Mutating a minibinder against the tRNA modification GTPase MnmE

Target, MnmE from Bacteroidota (possibly a single domain): MNQDTICAMATAQGGAIGLIRISGSNAIGIADNLFAPAGNDKNFKSQKPYTLTFGRIFSGEEMIDEVLVSLFRSPHSYTGEDSVEITCHGSPYIMQQIMQLLIVNGCRVARPGEYTQRAFLNGKMDLSQAEAVADLIASSSASMHRLAMRSCMICCMM

Starting binder, 87 residues: QQDDDDDDDDAKAILKFFRLFLRDLGSVLDEDTKEEFQNALQAFLEDNSDERFDELARVFMRLLYRYFPIPGYYDDGTFEFDFDAAQ

Computed backbone of the complex, before any changes:
């Protein structure tokens, strides 16, 4: 399989903040084309993994949202692939606009369970761990319900 | 200076973003965890440096992992999936 970069909403729409995850060989390149870090000397492709950078997502010249972005490099990510996480405002309009922008720029919408499937296939977890992640999402607490913030498992399962 | 004005606007946007996060999470955070986040946010308010932002971001990411099962995103990459952290 050639480049197969996937994206999905990792949280439900409508909360205060939304989380969108991108995973695959082109994840960092696609995000770099869309994300302008704040600050004159910031460069997204050289950002340290496990840190956040504030900046803006653009569609051409139109600013879509002000966001926090992190990146992770293979194999040190959930899936074992290069990965980008965009934390944005949780409005349905903004999240849908960012998703559409990612798809137009080369992402495919992740299939149900695909992030965990990639993690399993890349040796990040074994089968029992993958099943436990799925069980955890199915049994989410009332606290998680009130936050309208759910793991990517729910978005990927839909 | 014009660059200073841009940096001030960025800091305001960052603070707004994290305050929204705290507002949504505040009802489910224990008081010690809420205080940790508020202290980091206050430190960034008083000093809009990259260092203070990175400290605030680190607390934010730790809180996210506590409420989302996203293993493998801790600083040094040594974290394995923690089935108990999701309880």
């Amino acid at each position: 399989m050639n480049q197969d970069t996937i994206c999905a909403m990792a949280t439900a729409q409508g909360g205060a903040i939304g989380l969108i995850r991108i995973s695959g060989s082109n994840a960092i390149g696609i995000a770099d084309n869309l994300f302008a870090p704040a600050g004159n000397d910031k460069n997204f492709k050289s950002q340290k993994p496990y840190t956040l950078t504030f900046g803006r997502i653009f569609s051409g010249e139109e600013m879509i949202d002000e966001v926090l972005v992190s990146l992770f490099r293979s194999p040190h990510s959930y899936t074992g692939e290069d990965s980008v996480e965009i934390t944005c405002h949780g409005s349905p309009y903004i999240m849908q606009q960012i998703m559409q922008l990612l798809i137009v720029n080369g992402c495919r919408v992740a299939r149900p369970g695909e992030y965990t499937q990639r993690a399993f296939l890349n040796g990040k977890m074994d089968l029992s761990q993958a099943e436990a992640v799925a069980d955890l999402i199915a049994s989410s607490s009332a606290s998680m319900h009130r936050l309208a913030m759910r793991s990517c498992m729910i978005c990927c399962m839909m | 200076q014009q660059d200073d004005d841009d940096d001030d606007d960025d800091a305001k946007a960052i603070l707004k973003f994290f305050r929204l996060f705290l507002r949504d999470l505040g009802s489910v955070l224990d008081e010690d965890t809420k205080e940790e986040f508020q202290n980091a946010l206050q430190a960034f308010l008083e000093d809009n440096s990259d260092e203070r932002f990175d400290e605030l971001a680190r607390v934010f990411m730790r809180l996210l992992y506590r409420y989302f099962p996203i293993p493998g995103y801790y600083d040094d990459g040594t974290f394995e999936f923690d089935f108990d952290a999701a309880q």

In the starting model, binder helices 1 and 3 lie across the target's strands and nearby loops, covering target Ile17, Leu52, Phe54 and Leu68. The binder's long C-terminal loop continues toward target Tyr78, Val133 and Ile137. Every structure and outcome here is a computed estimate, and none has been measured.

1. Judged against the starting design, the F18L variant's predicted hold is neither firmer nor looser. Phe18, on binder helix 1, rests against target Leu68, while the smaller leucine hardly reaches it. That contact seems to contribute little at this stage, and Phe18 stays.

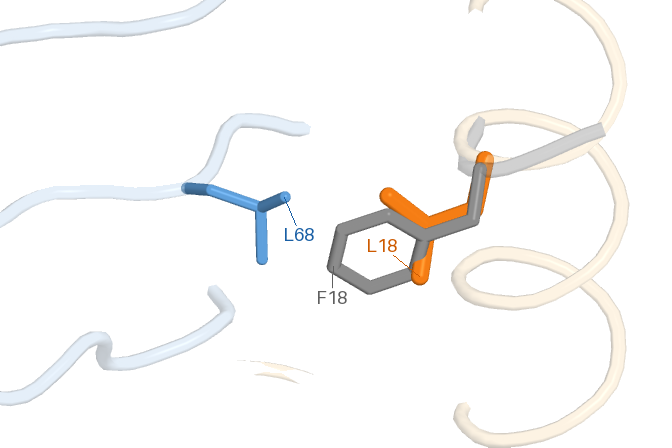
F18L beside target Leu68, with the old side chain gray, the new one orange and target residues blue. In every panel, a dashed line is a polar contact in that particular model; the text counts only contacts that most of the models share.

2. F60R is predicted to bind worse than the start. On binder helix 3, Phe60 lies against target Ile17 and Leu52. Arginine gives up both for a hydrogen bond to target Thr87, and the binder shifts. A charged group is probably a poor replacement for a ring on this greasy patch, and the mutation is dropped.

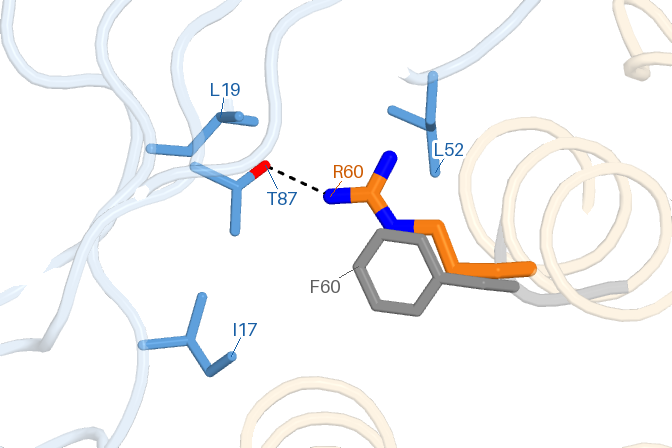
F60R with target Ile17, Leu19, Leu52 and Thr87.

3. The binder receives F17L+M61L+I70P, and the predicted outcome is an improvement. On helix 1, Leu17 keeps target Leu68 and His89 but trades Ile17, Thr87 and Cys88 for Phe54 and Val67. On helix 3, Leu61 adds target Thr51 to Tyr50 and Leu52. In the loop, Pro70 settles against target Arg21 and Tyr78, where isoleucine only grazed the surface. The pose moves, and binder Asp24 gains a hydrogen bond to the backbone of target Ile17. No single mutation can take the credit, and all three enter the current lead.

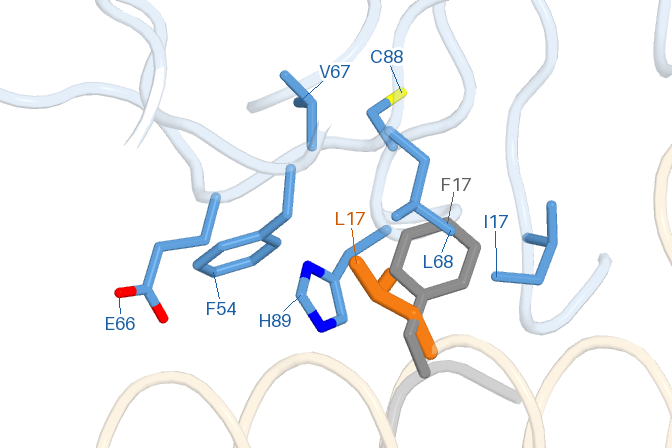
F17L with target Ile17, Phe54, Val67, Leu68 and His89.

4. The modelled interaction with the L17W+F53W+Q87Y variant suffers badly. Binder Trp17 bonds to the backbone of target Glu66 but leaves Phe54, Val67 and His89 as the pose shifts. Trp53 on helix 3 keeps its packing and adds a hydrogen bond to the backbone of target Leu52. Binder position 87 makes no lasting contact either way. Bulk at 17 is a plausible cause, and the lead is unchanged.

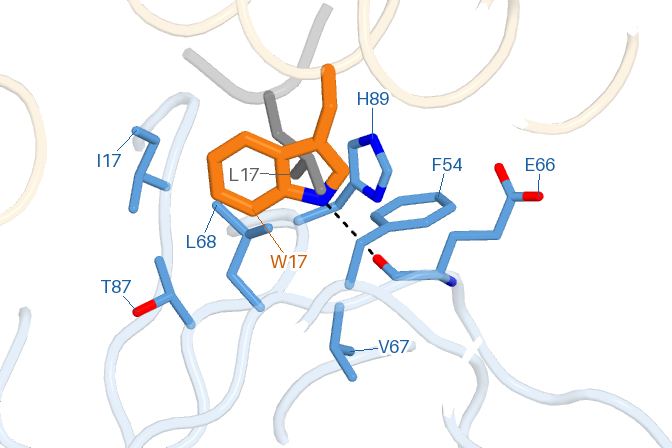
L17W with target Phe54, Glu66, Val67, Leu68 and His89.

5. With L17H+D24L+F79W, the predicted hold loosens sharply. The variant cannot be placed reliably, so there are no new contacts to interpret. It puts a polar ring at binder Leu17's packing site and removes the Asp24 carboxylate that bonded to the backbone of target Ala16 and Ile17. Either could hurt, whereas binder Phe79 had no stable contact to lose. None is kept.

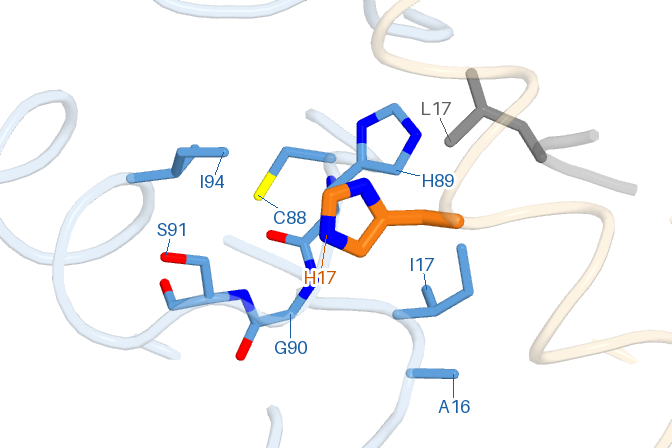
L17H laid onto the earlier design's pose, near target Ala16, Ile17, Cys88 and His89.

6. From what the model says, A13R+F68Y+P71D likely enhances binding. Arg13 on helix 1 keeps alanine's contact with target Phe54 and adds a salt bridge to Glu66. In the binder loop, Tyr68 retains target Thr11 and Arg21 and also reaches Leu19. Binder Asp71 exchanges proline's backbone bond to target Tyr78 for hydrogen bonds to the backbone of Gly113, Tyr115 and Thr116, plus the Thr116 side chain. A target helix begins here, and the exposed NH groups at such a spot generally suit a carboxylate. All three join the current lead, their separate shares unknown.

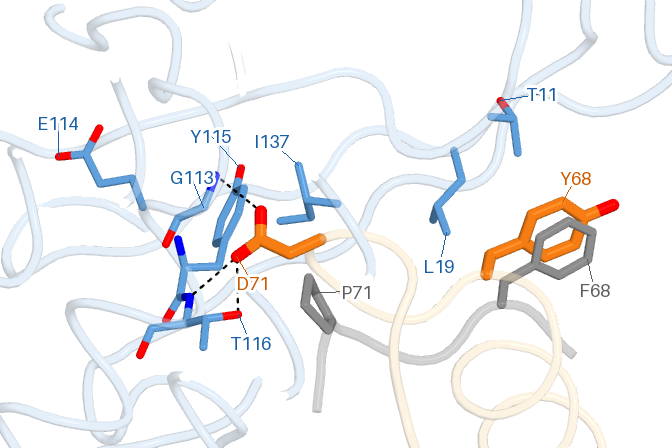
P71D and F68Y with target Thr11, Leu19, Gly113, Tyr115 and Thr116.

7. Compared with the current lead, E80K has a computed grip that is no firmer and no looser. Neither side chain at this loop position engages the target steadily, which probably explains why reversing the charge does so little. Glu80 stays.

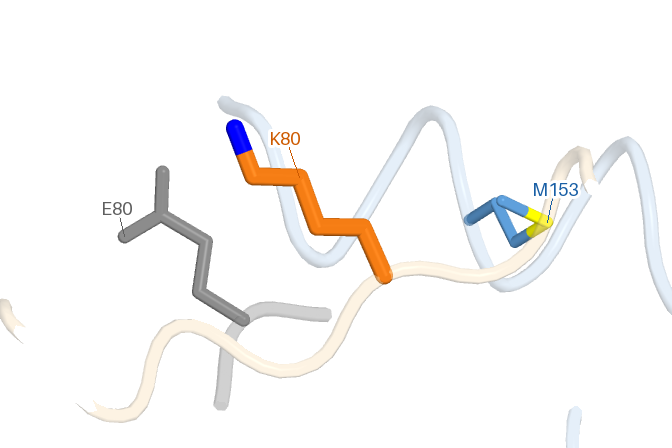
E80K near target Met153, with the old binder laid onto the new pose.

8. D24Y+F53Y+F79I comes out far worse than the lead in the prediction. Binder Tyr24 still touches target Ala16 but loses aspartate's backbone hydrogen bonds. Binder Tyr53 bonds to the backbone of target Leu52 while letting go of Leu68, and binder Ile79 loses the contact that phenylalanine now makes with target Tyr78. Each position gives something up, and the set is discarded.

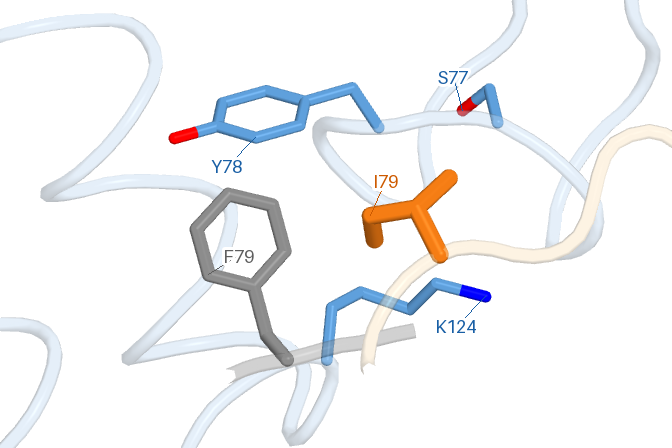
F79I near target Ser77, Tyr78 and Lys124, with the old binder laid onto the new pose.

9. The binder receives D10M+D24M+D82Y, and the predicted outcome is a steep decline. Met10 on helix 1 loses the salt bridge to target Arg56, and binder Met24 loses the bonds to the backbone of target Ala16 and Ile17. Loop residue Tyr82 gains a contact with target Tyr78, evidently too little to compensate. The lead stands.

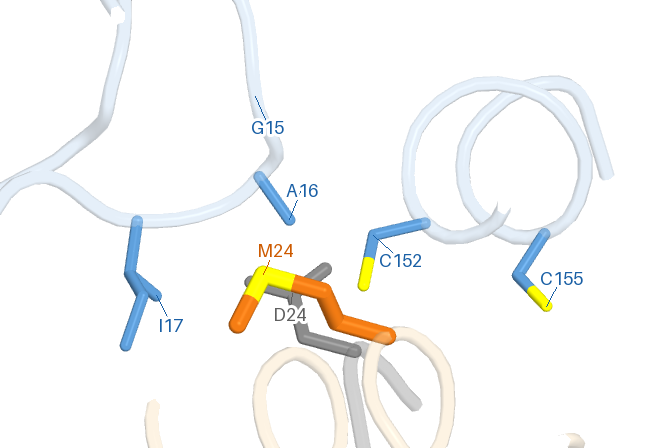
D24M with target Gly15, Ala16 and Ile17.

10. The modelled interaction with the D10Q variant is essentially unaffected. Glutamine touches target Ala38 and Phe54 and gives up the Arg56 salt bridge, just as methionine did. That bridge therefore looks dispensable, which points toward D24M as the likelier problem in round 9. Binder Asp10 is retained.

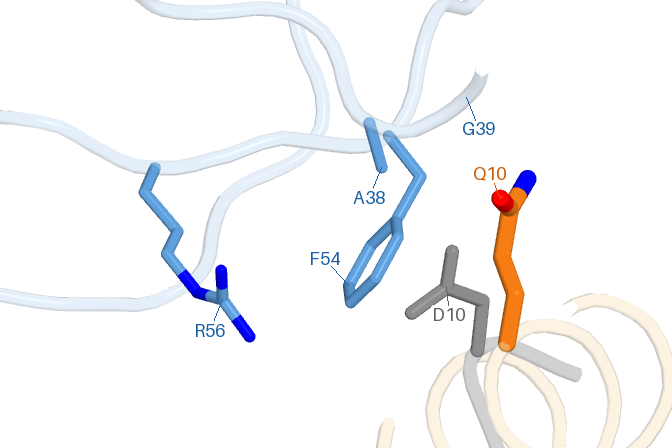
D10Q with target Ala38, Phe54 and Arg56.

11. With R13L+L17Y+L61Q, the predicted hold loosens. Binder Leu13 loses the salt bridge to target Glu66. Binder Tyr17 spreads over more surface and hydrogen bonds to target Glu66 and His89, while binder Gln61 bonds to target Tyr50 and Ser70 but leaves Phe72. The new bonds may not repay the lost bridge and the cost of taking polar groups out of water. The mutations are dropped.

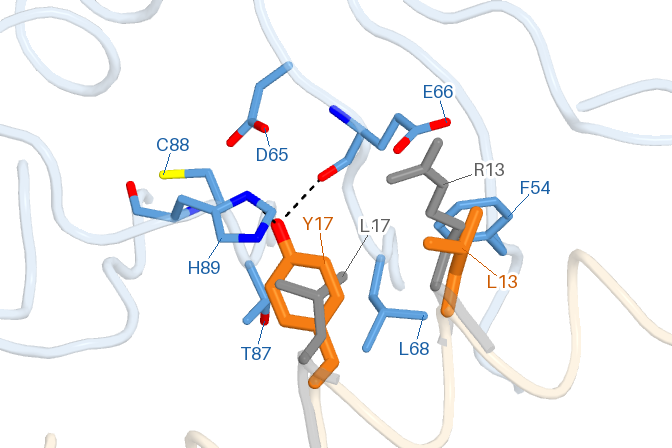
L17Y and R13L with target Phe54, Glu66, Leu68 and His89.

12. According to the model, F18Y+D54S+A85L likely diminishes binding a great deal. Binder Tyr18 keeps target Leu52 and Leu68, Ser54 on helix 3 loses a glancing touch on target Thr51, and loop residue Leu85 loses target His76. These small changes do not explain so large a drop, although a hydroxyl between two leucines could be costly. Nothing is carried forward.

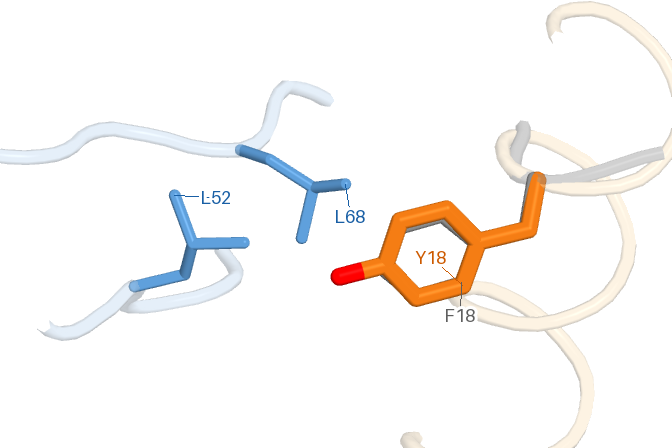
F18Y with target Leu52 and Leu68.

13. Judged against the current lead, the Y65H variant's predicted hold is firmer. On helix 3, histidine does what tyrosine did, touching target Phe72 and hydrogen bonding to Glu85. The benefit may instead come from the shifted pose, in which binder Leu61 regains target Thr51 and binder Tyr73 meets target Thr11. His65 joins the lead.

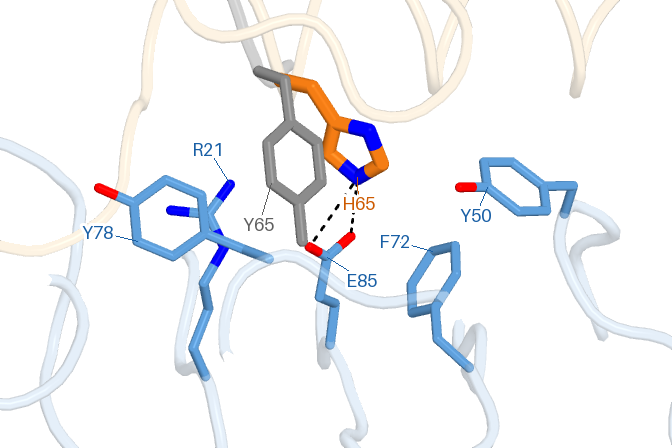
Y65H with target Arg21, Tyr50, Phe72, Tyr78 and Glu85.

14. F53W is computed to be about equivalent to the lead. Tryptophan keeps target Leu52 and Leu68 and adds a bond to the Leu52 backbone, with no evident benefit. Its tolerance here strengthens the suspicion against L17W in round 4, though the background differs. Binder Phe53 stays.

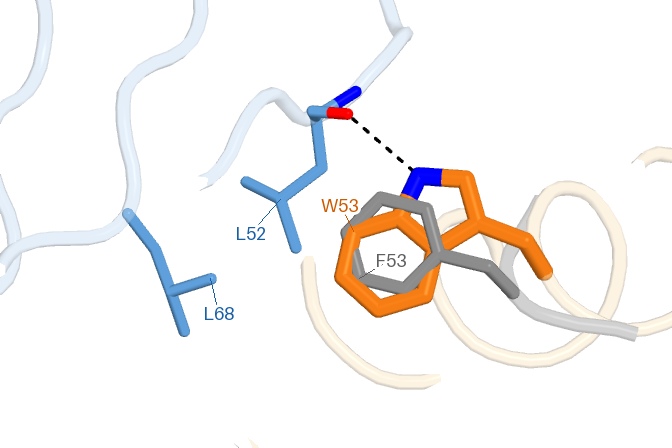
F53W with target Leu52 and Leu68.

15. The binder receives A85F, and the predicted outcome is no real change. Alanine near the end of the loop has no stable partner in this lead, whereas phenylalanine reaches target Tyr78. Meanwhile binder Tyr73 loses its packing against target Thr11 and Ala12, so gain and loss may cancel. Ala85 stays.

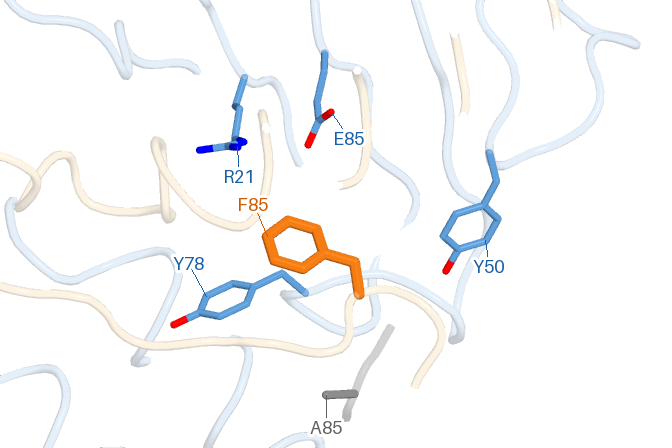
A85F near target Arg21, Tyr50, Tyr78 and Glu85, with the old binder laid onto the new pose.

16. The modelled interaction with the A57G+F60H+G77L variant is about the same. On helix 3, Gly57 nearly loses target Leu52, while His60 keeps it and hydrogen bonds to target Thr87. Loop residue Leu77 only brushes target Gln13. Arginine also bonded to Thr87 in round 2, so histidine may be tolerated because its ring still covers Leu52. The lead is unchanged.

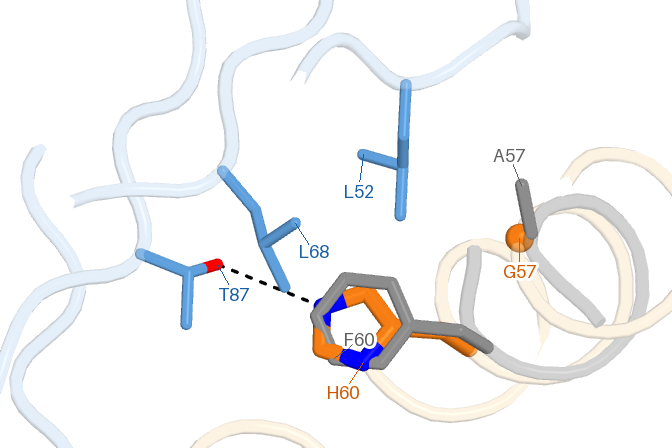
F60H and A57G with target Leu52, Leu68 and Thr87.

17. With D71V+F81N+D84W, the predicted hold loosens. Binder Val71 touches target Tyr78 and Val133 but cannot make aspartate's hydrogen bonds to target Gly113 through Thr116. Further along the binder loop, Asn81 loses target Tyr78, while the previously unengaged position 84 picks up target Tyr78 and Glu85. The lost hydrogen bonds are a likely cause, though not an isolated one, and the set is dropped.

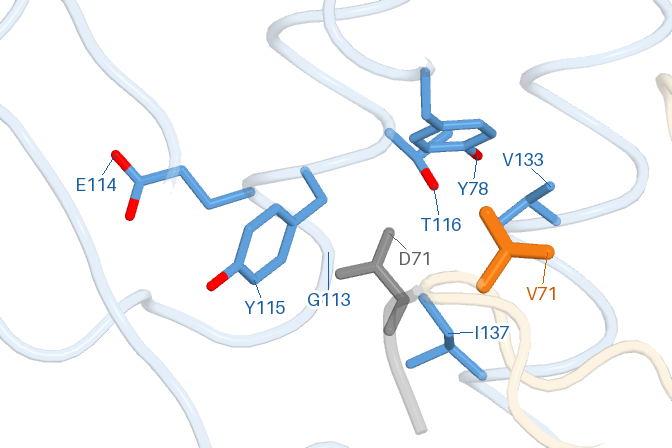
D71V with target Tyr78, Gly113 through Thr116, Val133 and Ile137.

The best design is the round 13 lead, A13R+F17L+M61L+Y65H+F68Y+I70P+P71D, which is predicted to bind far better than the start.

Final sequence: QQDDDDDDDDAKRILKLFRLFLRDLGSVLDEDTKEEFQNALQAFLEDNSDERFDELARVFLRLLHRYYPPDGYYDDGTFEFDFDAAQ

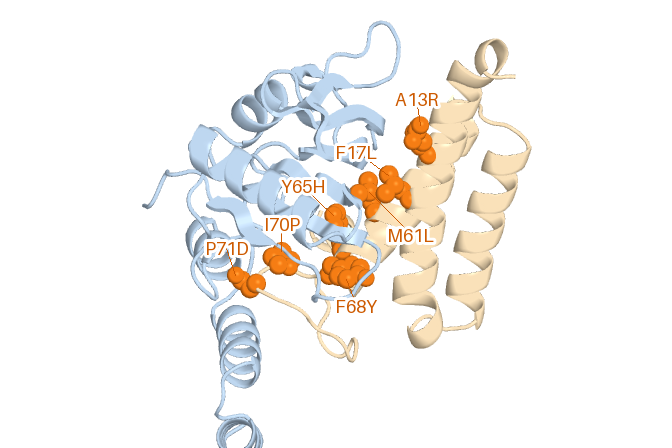
The final complex, with the target pale blue, the binder pale orange and side chains that differ from the start as orange spheres.

The predictions favor a hydrophobic core over target Leu52, Phe54 and Leu68, supplied by binder Leu17, Phe18, Phe53, Phe60 and Leu61. Leucine appears to suit binder position 17, since every variant putting a ring back there does worse, always alongside other mutations. Position 53 accepts tryptophan, and position 60 seems to want a ring, with arginine disfavored.

Around that core, the predictions favor well-placed polar groups: binder Asp24 against the backbone of target Ala16 and Ile17, binder Asp71 at target Gly113 through Thr116, binder Arg13 beside target Glu66, and binder His65 beside target Glu85. Binder Tyr68 and Pro70 add packing at the start of the loop. Of the gains, only Y65H is shown by a single mutation.

The models suggest avoiding hydrophobic or aromatic replacements for either of those aspartates, and treating hydroxyls in the core with caution. They show little to gain from the single changes at binder positions 10, 80 and 85, and an extra contact or hydrogen bond is not in itself a reason to expect tighter binding.